The target is an antibiotic biosynthesis monooxygenase from Pseudomonadota.

Target sequence: MTELTNIAFIRALPGKSLELGRELCALVTPTREEEGCIGYEVHQSGDDPDIWFLYENWRSAEDMEAHFDTPHFAAFSERAEMLVEGELTLHRFMRYSDVKVIEARGCAA

Starting antibody Fv, numbered sequentially along each chain: VH: QVKLVQSGAEVKKPGASVKVSCKASGYLSLIDGIAWVRQAPGQGLEWIGEIDNANGDTNYAQKFQGRATMTADTSTSTVYMELSSLRSEDTAVYYCARLRLGIRSFDVWGQGTTVTVSS VL: DIQMTQSPSSLSASVGDRVTITCQASQDIFLDLNWYQQKPGKAPKLLIYYADALHSGVPSRFSGSGSGTDYTFTISSLQPEDIATYYCQQTDGGLSTFGGGTKVEIK

Predicted structure:
Amino acid sequence: MTELTNIAFIRALPGKSLELGRELCALVTPTREEEGCIGYEVHQSGDDPDIWFLYENWRSAEDMEAHFDTPHFAAFSERAEMLVEGELTLHRFMRYSDVKVIEARGCAA
Amino acid sequence: QVKLVQSGAEVKKPGASVKVSCKASGYLSLIDGIAWVRQAPGQGLEWIGEIDNANGDTNYAQKFQGRATMTADTSTSTVYMELSSLRSEDTAVYYCARLRLGIRSFDVWGQGTTVTVSS
Amino acid sequence: DIQMTQSPSSLSASVGDRVTITCQASQDIFLDLNWYQQKPGKAPKLLIYYADALHSGVPSRFSGSGSGTDYTFTISSLQPEDIATYYCQQTDGGLSTFGGGTKVEIK
């Protein structure tokens, strides 16, 4: 299984940023309880308070896909439809730092 | 559980347009979209493009730029794909599929819509 | 658009054989590769996503591997119900391209 980092950027509708932040924070505990969740962090932009960013670390792509099928994600998605402006942007990354550990598996940095 | 149901078969003349619908039953989330894929008789799968469920943003294969137009009606949970200036080579089964925008796997497929273009 | 070269275009194998299908992308696609099974008259069915992740309900005899431009799909022990055409799909960069397909038959 290959670890996966997912970065999500979300823009709140004008006047909805605090409410979006509360909904995002409500995801944190149930998401961290998922077996495949290595880390899950919510951030607000210091430059534009309407911009939020999620830093997510998953044990595998399978575990990330399972997260999107959970009741807590579905509940968030429904409530957030009225809070979000435009698209969510999702970016996938593979962890690059610990090259020595990855080297045992034949991976290149 | 999402299910995709497509509109019925179409017969068209060259130069006409066709509009195929894809209705989702069940929930489409903020990270879902609908992709369109076609398959000509005896041929492989060909990606046409996709539309994001959240805001209606579209991406099209270069081959279909200017001929394919995808739209969504969120009140009916229906996505449409319109293909204009039809040619005989556009004869195919047209599928819609749900994709997750992150990984973009197509995990739920409609039943397909046969479009026949003949003179 | 990224081009996908899938090979072979067809193959015949016996029940129990190991079957290998390859896809080569025209540029690095960073594990953004899926595999589908299609039986005649049916819509495609997702088997493998993100190069090596097994879709829910897919038998463990199906697997994927690879990186960069070179990806492999394997059936470890071919079964009669595995007769189908198999397609790879790249999804890098917000666009998508399918490979030409591999028709798998039983000898």

All structures and binding effects here are computed and would need confirming by experiment.

Would light Asp32Tyr with light Tyr49His change predicted binding? Light Asp32 forms a salt bridge with target Arg92, while light Tyr49 rests against target Ala61, Glu62 and Glu65. Yes, it is predicted to be much weaker, and no reliable pose emerges. Losing the charge pair is a plausible cause, but either swap could be responsible.

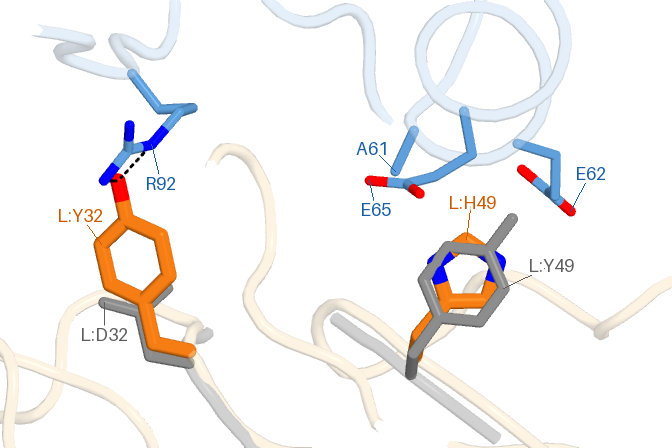
Light Asp32Tyr and Tyr49His near target Ala61, Glu62, Glu65 and Arg92, with old side chains gray, new ones orange and the target blue. Here and below, any dashes link polar atoms that lie close in one sampled model; the text counts only contacts that most of the models share.

If heavy Ile31Val and Ala54Leu were the only differences from the starting design, would predicted binding stay the same? Heavy Ile31 sits against target Phe68, Phe73 and Leu90, and heavy Ala54 grazes target Gly86. Yes, roughly, so neither is kept. The valine retains those partners and the leucine reaches target Val84, Gly86 and Leu88, but heavy Leu30 loses target Ala80, perhaps offsetting any gain.

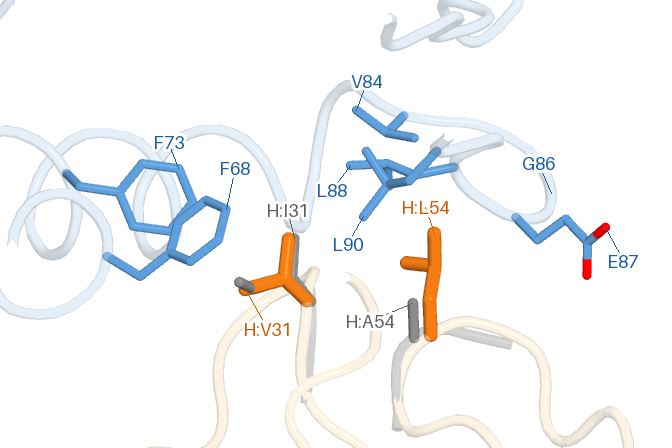
Heavy Ile31Val and Ala54Leu near target Phe68, Phe73, Val84, Gly86, Leu88 and Leu90.

What should we expect from heavy Arg100Asn, which replaces a CDR-H3 salt bridge partner of target Asp69? Much poorer binding is predicted, with no dependable pose. Asparagine is short and neutral, so it likely cannot replace the arginine beside this acidic helix.

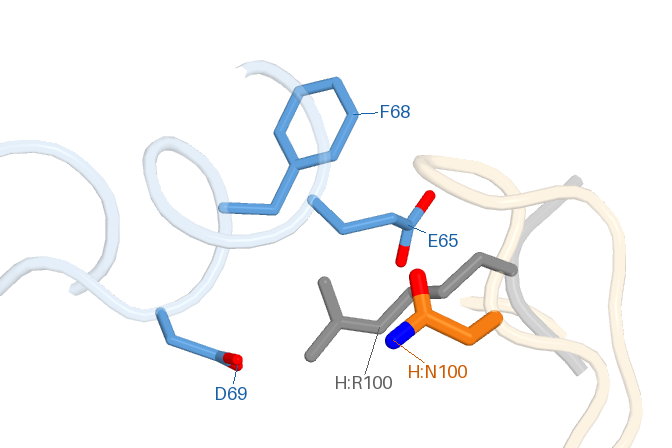
Heavy Arg100Asn, overlaid on the earlier pose, near target Glu65 and Asp69.

Can heavy Gly102Ala with light Leu95Pro be considered helpful? Heavy Gly102 hydrogen-bonds through its backbone to target Arg92, and light Leu95 has no lasting target contact. Yes, the predicted gain is large, and this design becomes the parent, the one later swaps build on. The alanine keeps the hydrogen bond and adds packing against target Phe68. The proline makes no steady contact but might stiffen its loop, so neither swap gets sole credit.

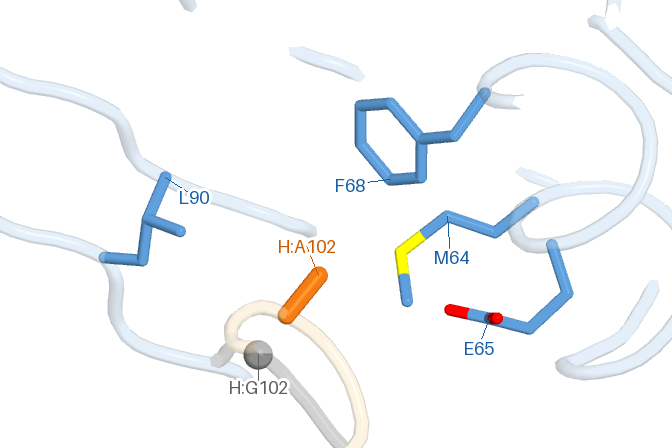
Heavy Gly102Ala near target Met64, Glu65, Phe68 and Leu90.

Suppose we introduce heavy Tyr27Ser and Ala102Gln: is binding predicted to drop? Heavy Tyr27 lies against target Ser77 and Glu78, hydrogen-bonding to their backbone and to the Ser77 and Glu81 side chains. Heavy Ala102 touches target Phe68 and Arg92. Yes, sharply, and the pose becomes uncertain. Serine may be too short, glutamine too bulky, or both.

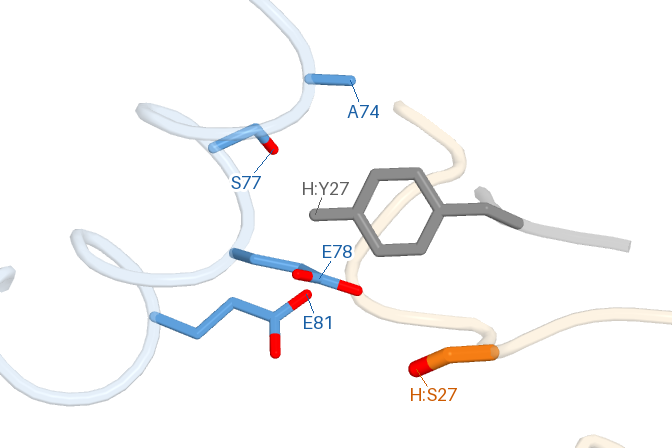
Heavy Tyr27Ser, overlaid on the parent's pose, near target Ser77, Glu78 and Glu81.

Take heavy Tyr27Asn with Asn55Leu: does modelled binding fall? This step replaces the same tyrosine along with an asparagine that leans on target Gly86. Yes, steeply, again without a trustworthy pose. The missing ring is a recurring suspect, though the leucine may contribute.

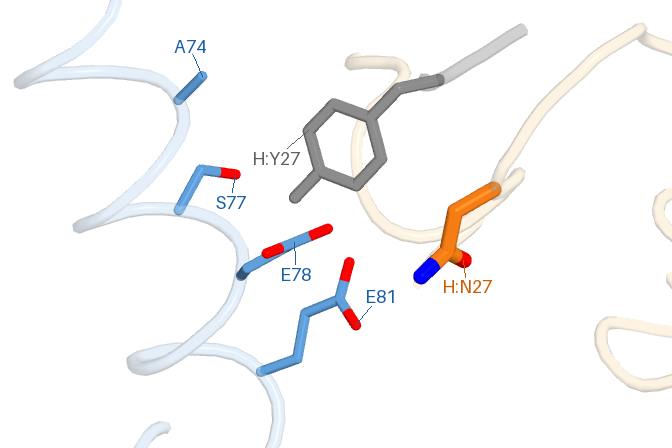
Heavy Tyr27Asn, overlaid on the parent's pose, near target Ser77, Glu78 and Glu81.

Would heavy Ile103Phe, at a residue nestled against target Met64 and Glu65, bind any differently from the parent? Yes, it is predicted to bind more strongly, and it becomes the new parent. The ring keeps those partners and reaches target Leu4, Ala61 and Arg92, probably filling the space better. Heavy Arg100 also settles against target Glu65. The gain comes despite heavy Asp107 nearing that same glutamate and lost packing with target Glu62, Leu90 and Met94.

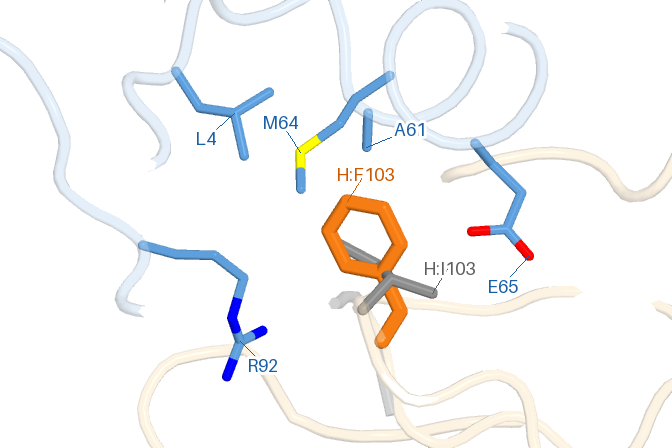
Heavy Ile103Phe near target Leu4, Ala61, Met64, Glu65 and Arg92.

If only heavy Leu30Lys and Arg100Leu were changed, would predicted binding hold? Heavy Leu30 contacts target Ser77, Ala80, Glu81, Val84 and Leu88, and heavy Arg100 now pairs with target Glu65 and Asp69. No, it decreases greatly, leaving no credible pose. Charge enters a largely nonpolar patch and leaves an acidic one, and either could hurt.

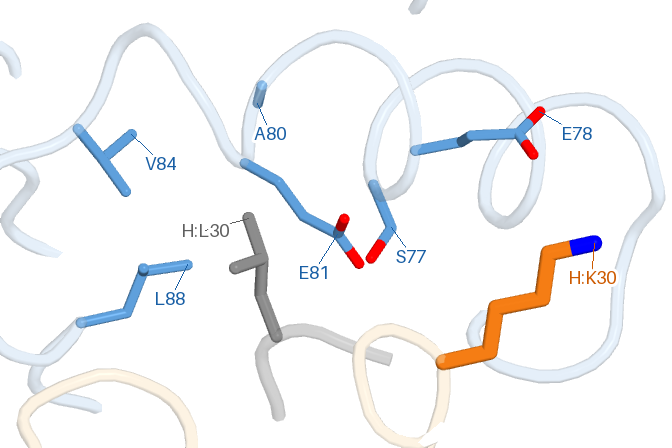
Heavy Leu30Lys, overlaid on the parent's pose, near target Ser77, Ala80, Glu81, Val84 and Leu88.

What is the expected result of heavy Ala102Ile with light Leu31Gly? Heavy Ala102 touches target Phe68, while light Leu31 has no persistent partner. Binding is predicted to diminish. The isoleucine meets target Met64, Phe68, Leu90 and Arg92, and the glycine stays out of contact. Extra contacts do not explain a loss, though crowding or a looser light-chain loop might.

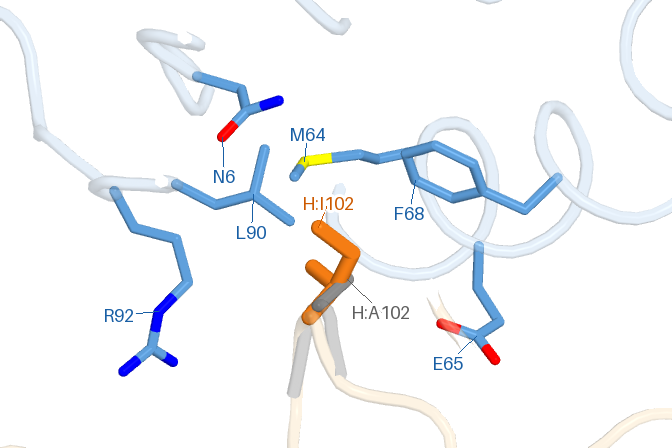
Heavy Ala102Ile near target Met64, Phe68, Leu90 and Arg92.

Can heavy Phe103Glu with light Asp32Trp count as beneficial? Heavy Phe103 fills the space between target Leu4, Ala61, Met64, Glu65 and Arg92, and light Asp32 pairs with that arginine. No, the prediction is far worse, with no settled pose. Likely causes are an acid replacing the ring beside target Glu65 and the loss of the salt bridge.

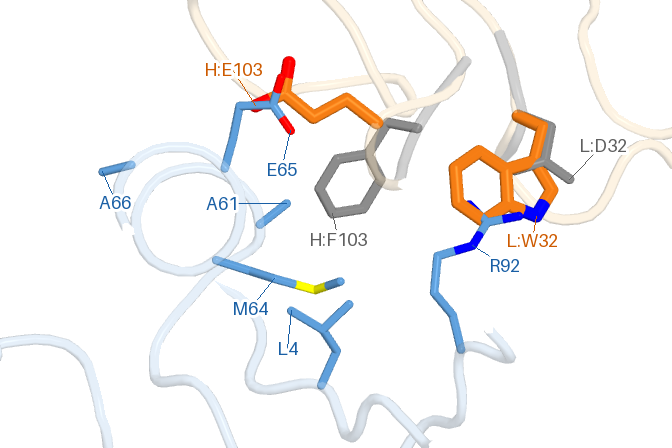
Heavy Phe103Glu and light Asp32Trp, overlaid on the parent's pose, near target Leu4, Met64, Glu65 and Arg92.

Assume heavy Ile31Asp and Leu101Asn are made: is binding predicted to decline? Heavy Ile31 rests on target Phe68 and Phe73, and heavy Leu101 brushes target Leu90. Yes, it declines. The aspartate leaves both rings and only skims target Leu90, while the asparagine finds no stable partner. Both swaps remove nonpolar surface, which this patch probably prefers.

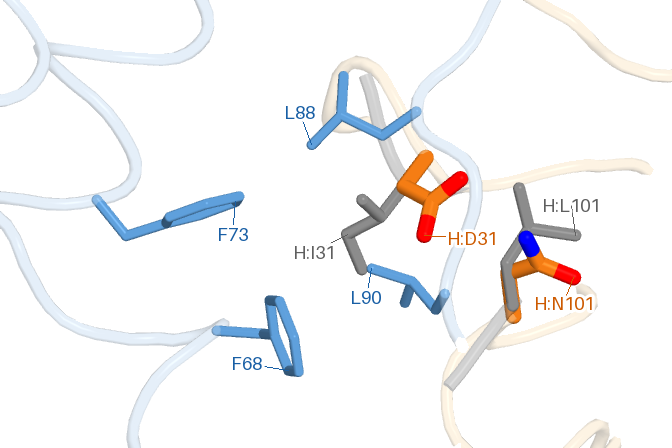
Heavy Ile31Asp and Leu101Asn near target Phe68, Phe73 and Leu90.

Consider heavy Tyr27Gln alone, replacing the ring that meets target Ser77, Glu78 and Glu81: does computed binding drop? Yes, a long way. Glutamine makes only glancing contact with target Glu78, and heavy Leu30 loses target Glu81. This step isolates the tyrosine, suggesting that a flexible amide cannot match its combined packing and hydrogen bonding.

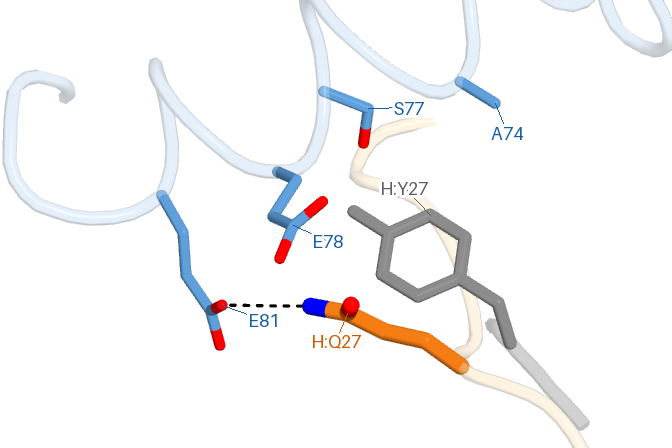
Heavy Tyr27Gln near target Ser77, Glu78 and Glu81.

Would heavy Tyr27Asp with Leu101Val shift predicted binding? These replace that same tyrosine and the leucine at the edge of target Leu90. Yes, it is expected to weaken. Neither new residue holds a target contact, consistent with the ring mattering. The contacts do not explain why this loss is milder than with glutamine.

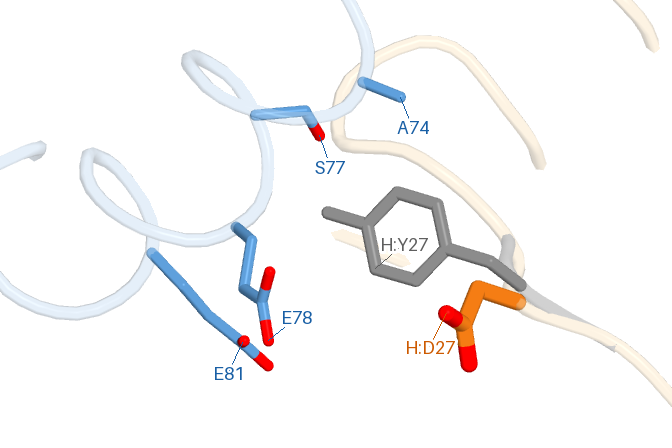
Heavy Tyr27Asp near target Ser77, Glu78 and Glu81.

With heavy Leu30Ile as the only change, would predicted binding remain the same? The leucine spans target Ser77, Ala80, Glu81, Val84 and Leu88, with a backbone hydrogen bond to Ser77. Yes, about the same, and the parent stays. Isoleucine keeps that bond and packs against only target Ser77 and Leu88, so the other contacts seem dispensable.

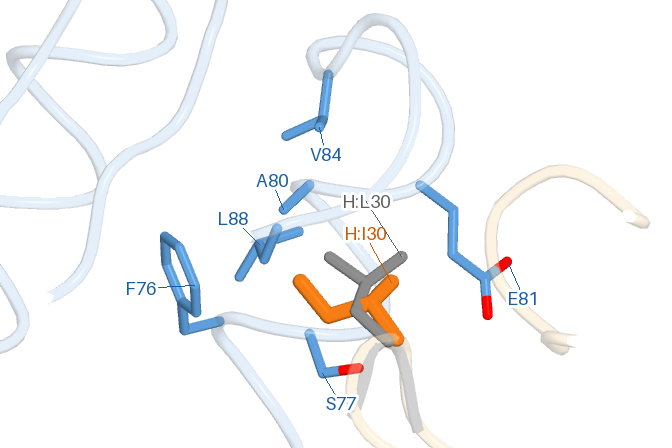
Heavy Leu30Ile near target Ser77, Ala80, Glu81, Val84 and Leu88.

What is the expected effect of light Tyr50Asp, where the ring lies against target Ala61 and Arg92? Binding is predicted to be much weaker, with no convincing pose. An acid beside an arginine sounds attractive, but the ring's broad surface appears to matter more.

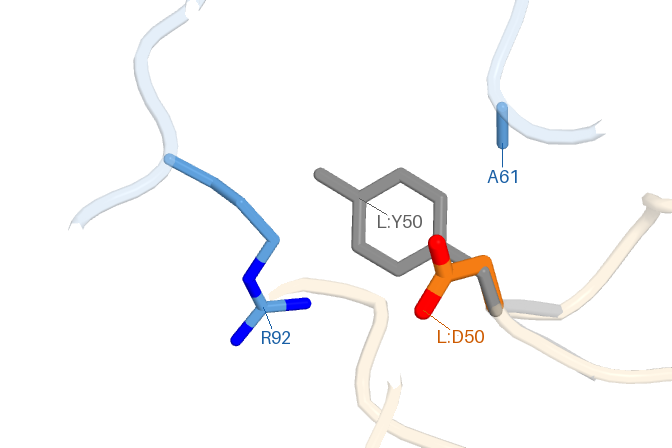
Light Tyr50Asp, overlaid on the parent's pose, near target Ala61 and Arg92.

Can heavy Asn55Ser with Asp57Lys be regarded as useful? Heavy Asn55 touches target Gly86 and Glu87, and heavy Asp57 sits near that like-charged glutamate. Yes, predicted binding improves, and both are kept. The serine preserves the packing while the lysine forms a salt bridge with target Glu87. Turning repulsion into attraction is the likely reason, though the swaps are not tested separately.

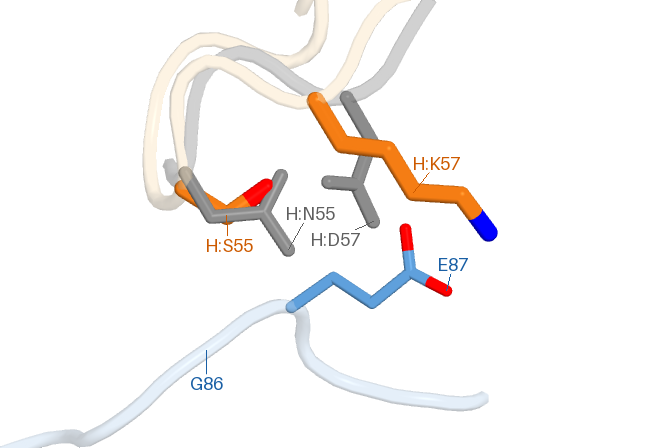
Heavy Asn55Ser and Asp57Lys near target Gly86 and Glu87.

That design is the best overall, predicted to bind far better than the start and with a confidently modelled interface. It carries heavy Asn55Ser, Asp57Lys, Gly102Ala and Ile103Phe, plus light Leu95Pro.

Final sequence: VH: QVKLVQSGAEVKKPGASVKVSCKASGYLSLIDGIAWVRQAPGQGLEWIGEIDNASGKTNYAQKFQGRATMTADTSTSTVYMELSSLRSEDTAVYYCARLRLAFRSFDVWGQGTTVTVSS VL: DIQMTQSPSSLSASVGDRVTITCQASQDIFLDLNWYQQKPGKAPKLLIYYADALHSGVPSRFSGSGSGTDYTFTISSLQPEDIATYYCQQTDGGPSTFGGGTKVEIK

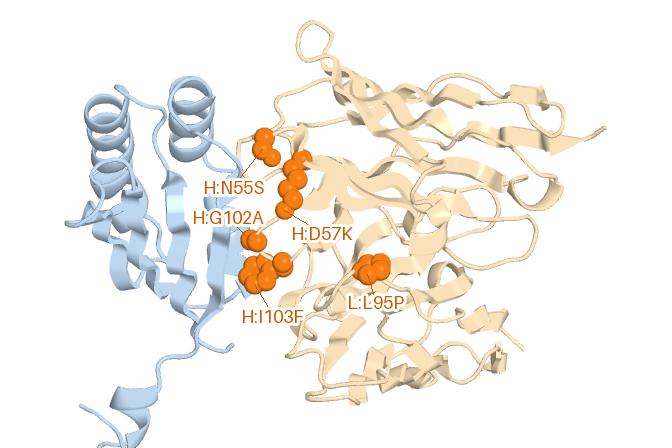
The final complex, with the target pale blue, the binder pale orange and changed side chains as orange spheres.

For this target, the predictions favor aromatic rings at heavy 27 against target Ser77 to Glu81, at heavy 103 beside target Leu4 and Met64, and at light 50 against target Ala61 and Arg92. They favor aliphatic side chains at heavy 30 and 31, facing target Leu88, Phe68 and Phe73, and probably a small alanine at heavy 102.

They also favor complementary charges, most clearly heavy Arg100 against target Glu65 and Asp69. Heavy Lys57 against target Glu87 and light Asp32 against target Arg92 fit the pattern, though their evidence comes from paired swaps. The changes to avoid are those that trade a ring for a polar side chain, break these salt bridges or put charge on the nonpolar patches.